Nanobody design against the C-terminal end of APE_1986.1

This site asks a binder to cover a large aromatic side chain while also satisfying the polar groups around it. On the target, the uncharacterized protein APE_1986.1 from Aeropyrum pernix, a helix presents a tryptophan among charged neighbours, then gives way to a short tail with exposed backbone and a terminal aspartate.

Target sequence: MRALIFGRFQPFHKGHLSIVKWAFERGYSELVFLVGMASENYTPRNPFTAGERIEMIRLSFLDAGLPLEKAITATIRTLETSIGSVYYVLSYVPRVDTILTRNPVIAKIFLDAGVNVERPPLFNRDEWRGEKIRMWIARGDDRWRSTVTPSTARFIEEIGGVERIRWSLASD

Starting nanobody (VHH): QLQLVESGGGLVQAGGSLRLSCTASGSTYKMGWFRQGPGKEREFVAVINVDSGSTYYVDSVKGRFTISRDNAKNTLYLQMNSLKSEDTAVYYCAANPGSNPYRLYWGKGTRVTVSS

A model of the two together, with the target as the first chain:
């Protein structure tokens, strides 16, 4: 039984990983990660490339002792909230049985298209939000390191991700 | 292709001031400063958006360093005040052109030494 997780993953953080662990405990055998806004990178909202975000998913699985063979990754250029195109989204992924989402608009669109939907639990979320994590990285606030897995934190530093986020903040 | 030439580095006593300059050979979108201290990785200092004037600074230099630009001269400045020994580094100018905003070009660097 395959579940779809559709998001930007900017970065992939412990909130995402908590949903992954819950999904395996729920009885899903494989997870499909659809990386949205895949062509946007080096921007304030999307600093990391799609490939880098896929690497973060892999590193998070390894740090958590989760089997890599149960993770399938795919990319799509559009936002997850692009209306009227469940078929378009599904054309970018292998077969999925259920979408995991807490977004009520996404849930309704997929339900109306005949796709199963499940709402994962709300984990404690104040610090496990992409925008907040990116803000902490920019400010040099070390709390961001605890929001991702250790290997993900090292990866962000090794690719120059801290400086990349800072450079992006001289906004248009 | 885009060439960046830094100047203004030198030896200065702690508490002193120094102004770095960087002249670009063509049009730029963002320009900024990085530095590399002895035995350290290159690190971000400050950036300016050429058109909007928006800036961002690393926390360790806020209130002491000012990034600015003279558009007529296509020249970037870094005014460094209240210098500390920790500011000792080779300072690199960096920029990306408007025609290719994804590629960052680098100068050769200018050395700043802050003596106690």
């Amino acid at each position: 039984m395959r579940a779809l997780i559709f998001g930007r993953f900017q970065p992939f953080h412990k909130g995402h990983l908590s949903i992954v662990k819950w999904a395996f405990e729920r009885g899903y055998s494989e997870l499909v990660f659809l990386v949205g806004m895949a062509s946007e990178n080096y921007t304030p909202r999307n600093p990391f490339t799609a490939g880098e975000r896929i690497e973060m998913i892999r590193l998070s699985f390894l740090d958590a002792g989760l089997p890599l063979e149960k993770a399938i990754t795919a990319t799509i250029r559009t936002l997850e909230t692009s209306i009227g195109s469940v078929y378009y989204v599904l054309s970018y992924v292998p077969r999925v049985d259920t979408i995991l989402t807490r977004n009520p608009v996404i849930a309704k669109i997929f339900l109306d298209a005949g796709v199963n939907v499940e709402r994962p639990p709300l984990f404690n979320r104040d610090e496990w939000r992409g925008e907040k994590i990116r803000m902490w990285i920019a400010r040099g606030d070390d709390r961001w390191r605890s929001t991702v897995t250790p290997s993900t934190a090292r990866f962000i530093e090794e690719i120059g991700g801290v400086e990349r986020i800072r450079w992006s903040l001289a906004s248009d | 292709q885009l060439q960046l030439v830094e100047s203004g580095g030198g030896l200065v006593q702690a508490g002193g001031s120094l102004r770095l300059s960087c002249t670009a050979s063509g049009s730029t979108y963002k320009m900024g400063w990085f530095r590399q201290g002895p035995g350290k990785e290159r690190e971000f200092v400050a950036v300016i958006n050429v058109d909007s004037g928006s800036t961002y600074y690393v926390d360790s230099v806020k209130g002491r360093f000012t990034i600015s630009r003279d558009n007529a001269k296509n020249t970037l400045y870094l005014q460094m005040n209240s210098l500390k020994s920790e500011d000792t580094a080779v300072y690199y100018c960096a920029a990306n052109p408007g025609s290719n905003p994804y590629r960052l070009y680098w100068g050769k660097g200018t050395r700043v030494t802050v003596s106690s």

All structures and binding outcomes here are computational estimates, and none has been measured. Residues are numbered sequentially along each chain, without an antibody numbering scheme.

In the starting model, binder residues K30, F34, V47, A94 and L104 surround target W167. Binder Y29, K30, N49, S52 and S54 form hydrogen bonds along the target's tail, A170 to D172. Nearby, binder F44 rests against target R166, binder Y56 meets target A138 and L169, and binder D59 lies against target R139. Each step edits the binder and is compared with the incumbent, the best design up to that point.

1. Y102->P is predicted to bind far worse than the starting design. The tyrosine, in the binder's CDR3 loop, only grazes target N41, yet the proline variant cannot be placed on the target with confidence. So faint a contact does not explain the loss. Proline restricts the backbone and may distort the loop in this sequence.

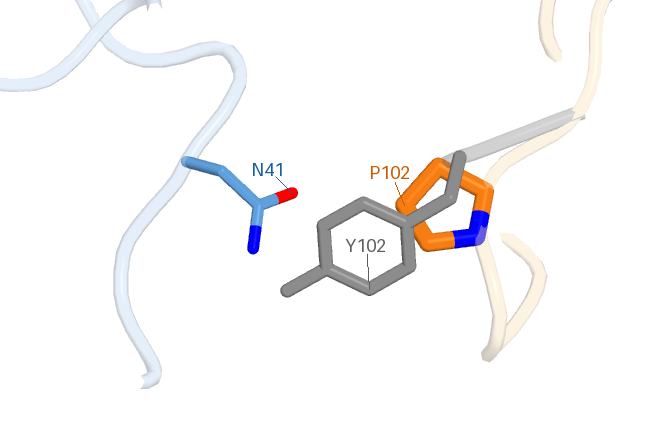
Binder edit Y102->P overlaid on the earlier pose, with the old side chain in gray, the new one in orange and target N41 in blue. Dashes in these pictures mark polar contacts in a single prediction; the text follows the consensus of the predictions, so the two can differ.

2. M31->V is far inferior by the score. Binder M31, just after CDR1, has only marginal contact with target W167, and valine leaves the complex without a reliable model. This position usually points into the nanobody core, so a shorter, branched side chain may weaken the support beneath its neighbours Y29 and K30.

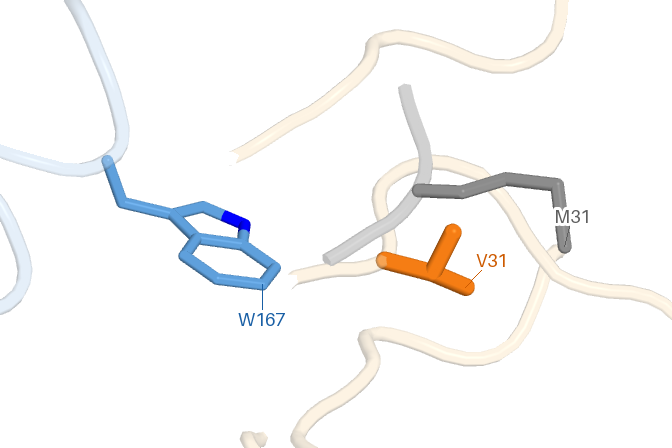
Binder edit M31->V beside target W167.

3. With L104->I, predicted binding is far worse. The leucine, near the end of CDR3, lies against target W167, whereas the isoleucine variant has no dependable binding mode. The two residues match in size and are similarly hydrophobic, which points to shape: a branch next to the backbone may fit poorly here.

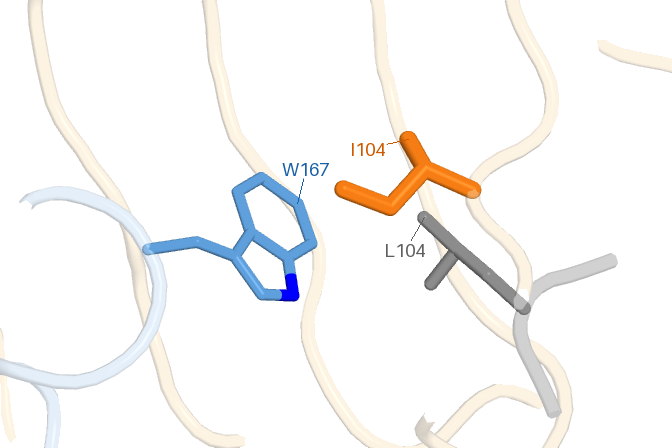
Binder edit L104->I, shown with target W167.

4. A94->M gives a design that is far inferior by the score. At the base of CDR3, the alanine's methyl group touches target W167. With methionine, the binder's placement becomes uncertain. A plausible reading is that alanine leaves room for the indole ring and a long side chain competes for that space.

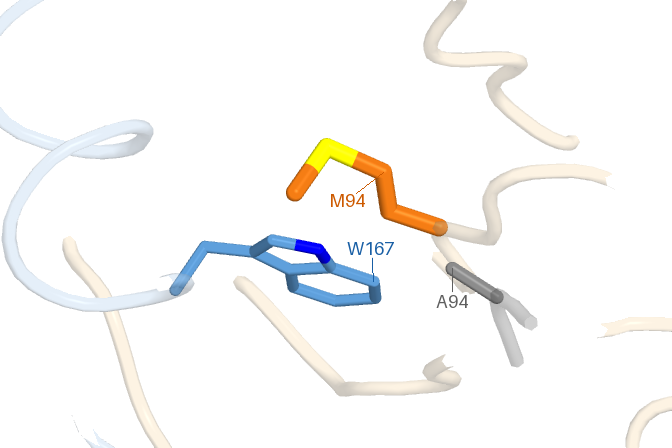
Target W167 and the binder edit A94->M.

5. The N49->T variant is predicted to bind far worse. Binder N49, in CDR2, sits against target A170 and hydrogen-bonds to its backbone and to target D172. Threonine yields no trustworthy complex. It is still polar, but its hydroxyl probably lacks the reach and geometry with which an amide bridges these parts of the tail.

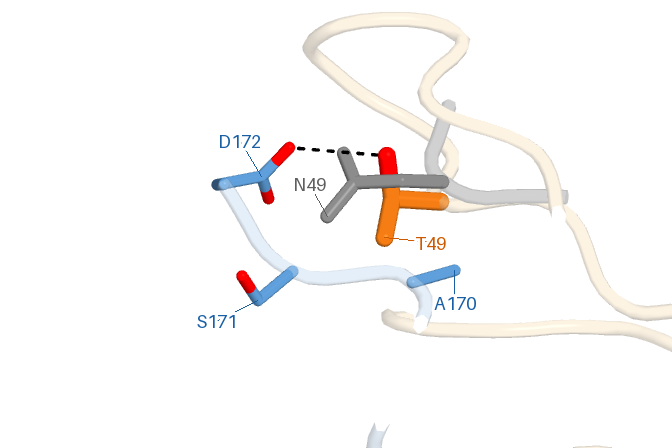
Binder edit N49->T beside target A170, S171 and D172.

6. By the score, N49->Y is far inferior to the incumbent. The compact amide that bonds to target A170 and D172 becomes a large phenol, and no convincing arrangement of the two proteins emerges. Tyrosine can form hydrogen bonds, but its hydroxyl lies much farther from the backbone and probably overshoots those partners.

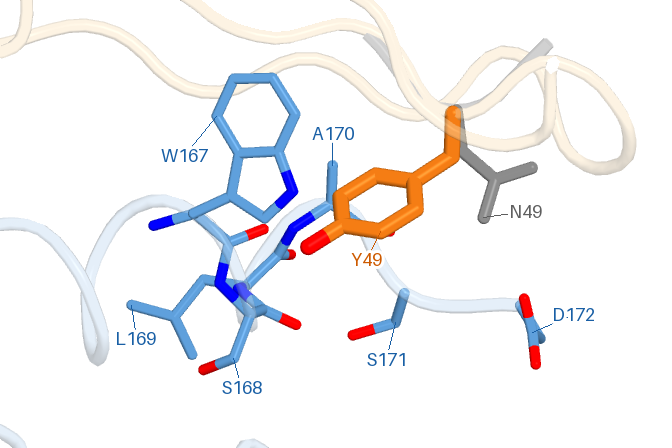
Binder edit N49->Y overlaid on the earlier pose, with target W167 through D172.

7. N49->F makes predicted binding far worse. Phenylalanine has no side-chain group to replace the asparagine's bonds to target A170 and D172, and the modelled complex is again unreliable. Taken with the threonine and tyrosine results, this suggests that neither a hydroxyl nor extra hydrophobic surface substitutes for the amide.

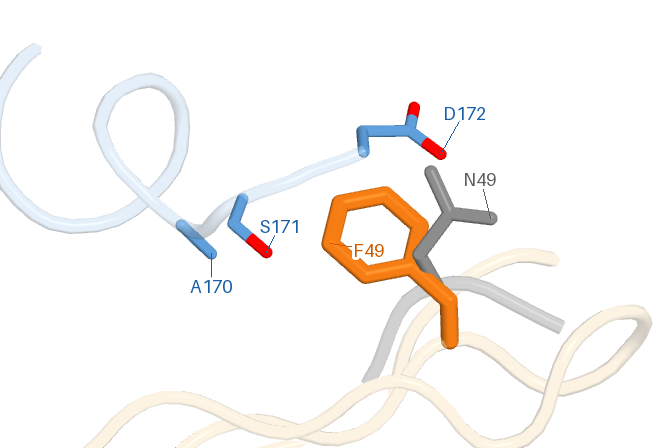
Binder edit N49->F, shown with target A170, S171 and D172.

8. K30->Y is far inferior by the score. The CDR1 lysine lies along target W167 and A170 and hydrogen-bonds to the backbone of each. Its ammonium group suits the end of a helix, where carbonyl oxygens lack their usual partners. The tyrosine variant has no well-defined position on the target, perhaps because a rigid, neutral ring cannot serve those carbonyls.

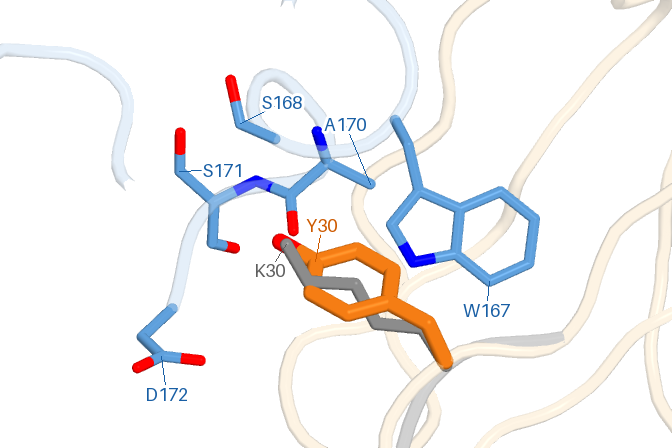
Binder edit K30->Y overlaid on the earlier pose, with target W167, S168 and A170 through D172.

9. After Y29->F, the design is predicted to bind far worse. Binder Y29 both leans on target D172 and hydrogen-bonds to it. Phenylalanine removes only the hydroxyl, yet confidence in the complex collapses. The likely inference is that the aspartate needs a hydrogen-bond donor here and gains little from the ring alone. The starting design remains the incumbent.

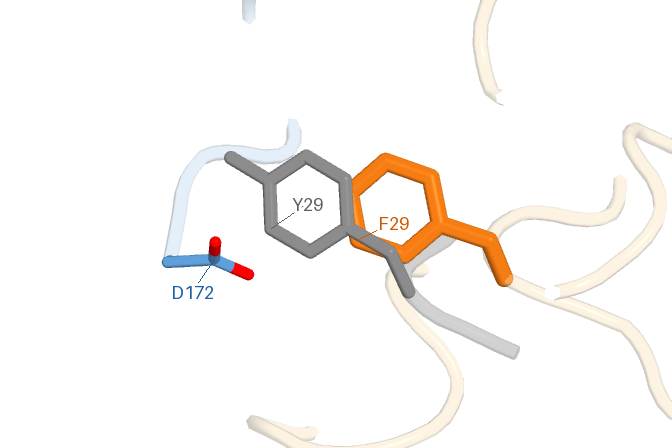
Binder edit Y29->F next to target D172.

10. L104->K is superior by the score and becomes the incumbent. Lysine keeps the leucine's contact with target W167, plausibly by laying its flexible carbon chain along the ring. Elsewhere, binder D59 gains a salt bridge with target R139 and binder N96 gains a hydrogen bond to target W167, while binder K30 stops packing against target A170. A positive charge near an indole can be favorable, though the benefit may also come from this wider adjustment. Like leucine, and unlike isoleucine, lysine has no branch next to the backbone.

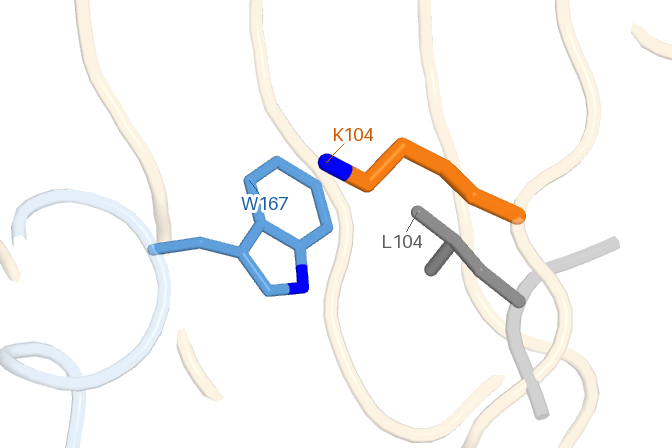
Binder edit L104->K beside target W167.

11. V47->Y is predicted to bind far worse than the new incumbent. The valine, at the approach to CDR2, fits against target W167 and A170. With tyrosine there is no credible docked structure. The space where the target's helix meets its tail probably holds a small hydrophobic group but not an aromatic ring.

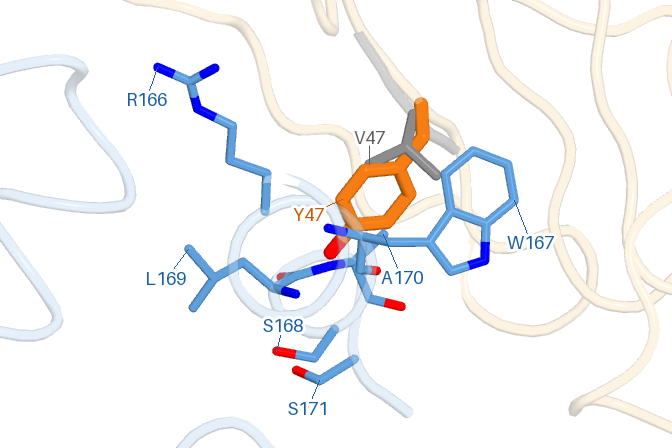
Binder edit V47->Y overlaid on the earlier pose, with target R166 through S171.

12. With P101->S, the design is predicted to bind better, and the edit is carried forward alongside K104. Neither proline nor serine at this CDR3 position makes lasting contact with the target, so the effect appears indirect. Binder Y102 now settles against target Y42, while the hydrogen bond from binder N96 to target W167 disappears. Releasing the proline's backbone constraint may let the loop present its next residue differently.

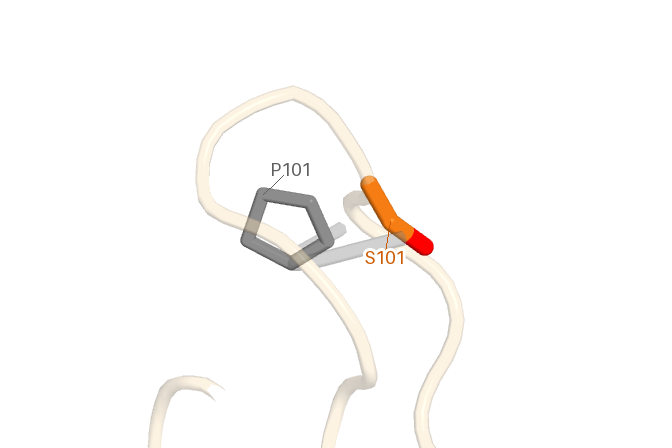
Binder edit P101->S, with no target residue near enough to be drawn.

13. Y102->P is superior by the score and joins S101 and K104 in the incumbent. Before the edit, the tyrosine hydrogen-bonds to target N41 and rests on target Y42. Proline gives up that bond but stays against Y42, and binder N96 regains its bond to target W167. Proline rings often pack well on aromatic faces. The same edit is far inferior in step 1, where it follows P101 and creates consecutive prolines, which may force an unsuitable loop shape. Position 104 also differs between the two backgrounds, however, so the reversal cannot be credited to S101 alone.

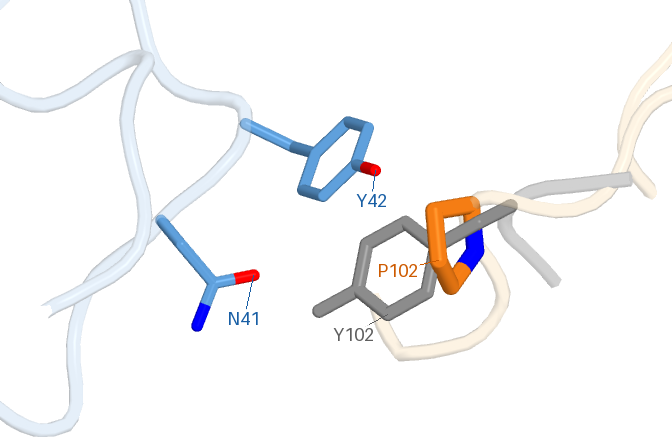
Binder edit Y102->P, shown with target N41 and Y42.

14. Y56->F is about level by the score, so the incumbent keeps its tyrosine. Just after CDR2, either ring lies against target A138, R166 and L169, and only the hydrogen bond to the A138 backbone is lost. Ring packing therefore seems to supply most of this position's value. Compare binder Y29, where removing the same hydroxyl carries a large predicted cost: modelled hydrogen bonds are not all worth the same.

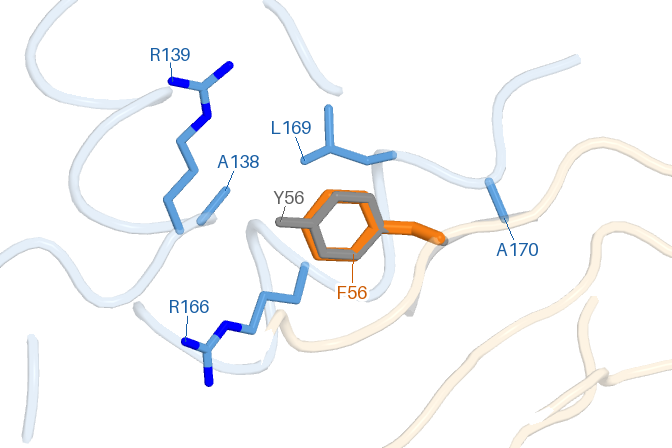
Binder edit Y56->F among target A138, R139, R166, L169 and A170.

15. S54->W leaves predicted binding far worse. This CDR2 serine sits close to target A170 and hydrogen-bonds to the backbone of target S171. The tryptophan variant cannot be positioned reliably. It removes the hydroxyl and adds considerable bulk beside the tail, and this step does not separate the two effects.

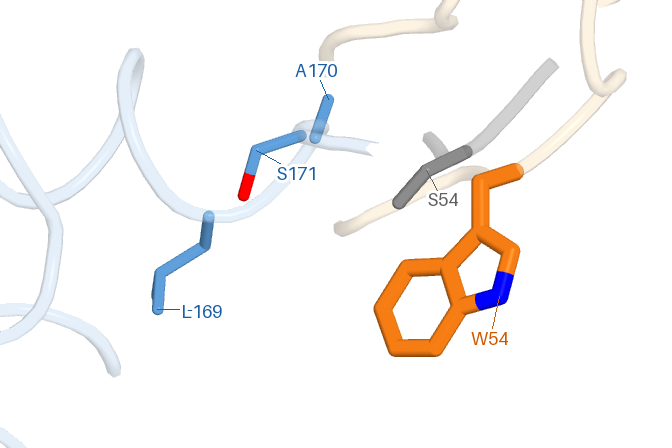
Binder edit S54->W beside target L169, A170 and S171.

16. The N49->G variant is far inferior by the score. Glycine merely brushes target A170 and S171, and the asparagine's hydrogen bonds to A170 and D172 are gone. Binder Y29 also loses its bond to target D172, and new packing of binder N96 on target W167 does not compensate. Since glycine adds no bulk, crowding cannot explain every loss at this position. The amide probably holds the tail where other binder residues can reach it.

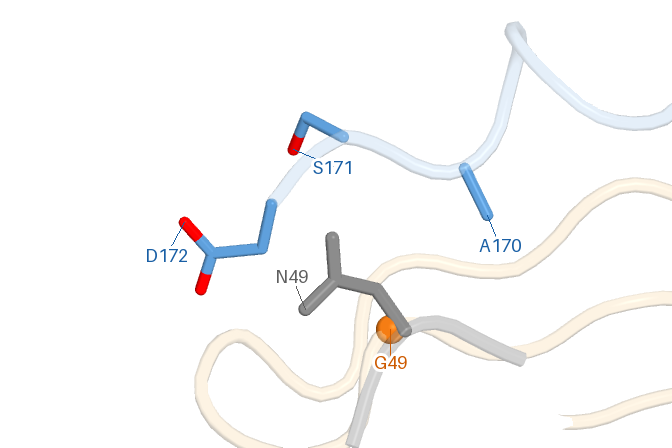
Target A170, S171 and D172 with the binder edit N49->G.

17. K30->M is predicted to bind far worse, and the incumbent stands. By now the lysine hydrogen-bonds to the backbone of target W167, S168 and A170 while lying against W167. Methionine offers a similarly flexible chain with no donor, and the resulting complex is too uncertain to interpret. Together with the tyrosine result, this suggests that the charged, hydrogen-bonding tip is what the position needs.

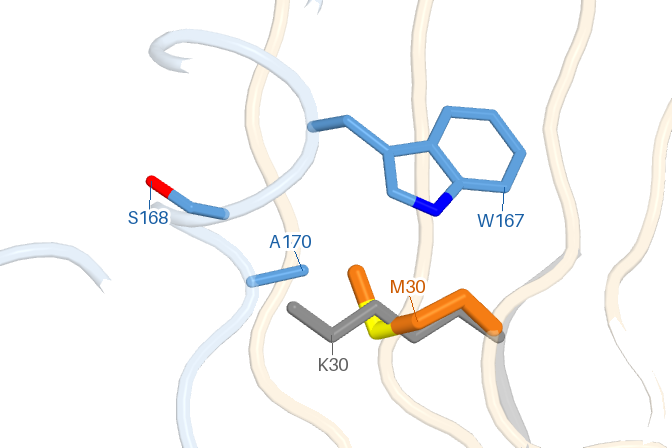
Binder edit K30->M overlaid on the earlier pose, with target W167, S168 and A170.

The best design overall is the incumbent from step 13, carrying P101->S + Y102->P + L104->K. It is predicted to bind far better than the starting nanobody, and its interface is modelled with confidence.

Final sequence: QLQLVESGGGLVQAGGSLRLSCTASGSTYKMGWFRQGPGKEREFVAVINVDSGSTYYVDSVKGRFTISRDNAKNTLYLQMNSLKSEDTAVYYCAANPGSNSPRKYWGKGTRVTVSS

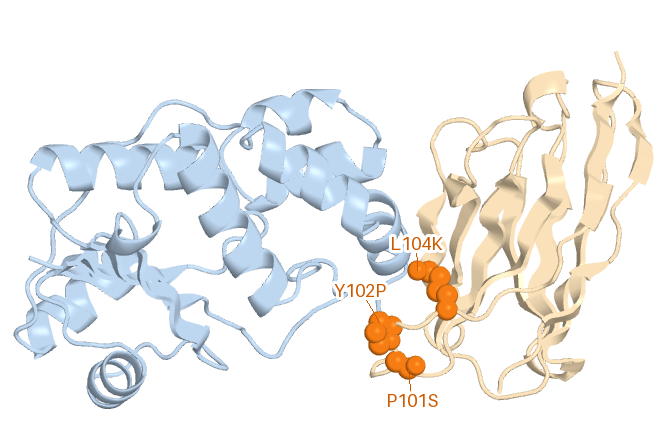
The whole final complex, with the target in pale blue, the binder in pale orange and the side chains changed from the start as orange spheres.

The predictions favor a binder that holds the target's helix end and tail with precisely placed polar groups. That means lysine at binder position 30 for the exposed backbone, asparagine at 49 to bridge target A170 and D172, and tyrosine at 29 with its hydroxyl on D172. Binder S52 and S54 bond to the backbone of target S171, although S52 is untested.

Around target W167, the predictions favor small side chains at binder A94 and V47, and lysine over leucine or isoleucine at 104. Binder F34 and N96 also meet the tryptophan, and binder F44 covers target R166, but no step edits them. At binder position 56, tyrosine and phenylalanine serve about equally against target A138, R166 and L169. The salt bridge to target R139 seen in step 10 is absent from the final contacts and should not be treated as a requirement.

All the predicted gains come from CDR3, where proline at 102 is favored against target Y42 once S101 and K104 are present. The predictions argue against that proline in the original loop, against valine at binder position 31, against bulk at 47, 49, 54 or 94, and against removing the hydrogen-bonding groups at 29, 30 and 49.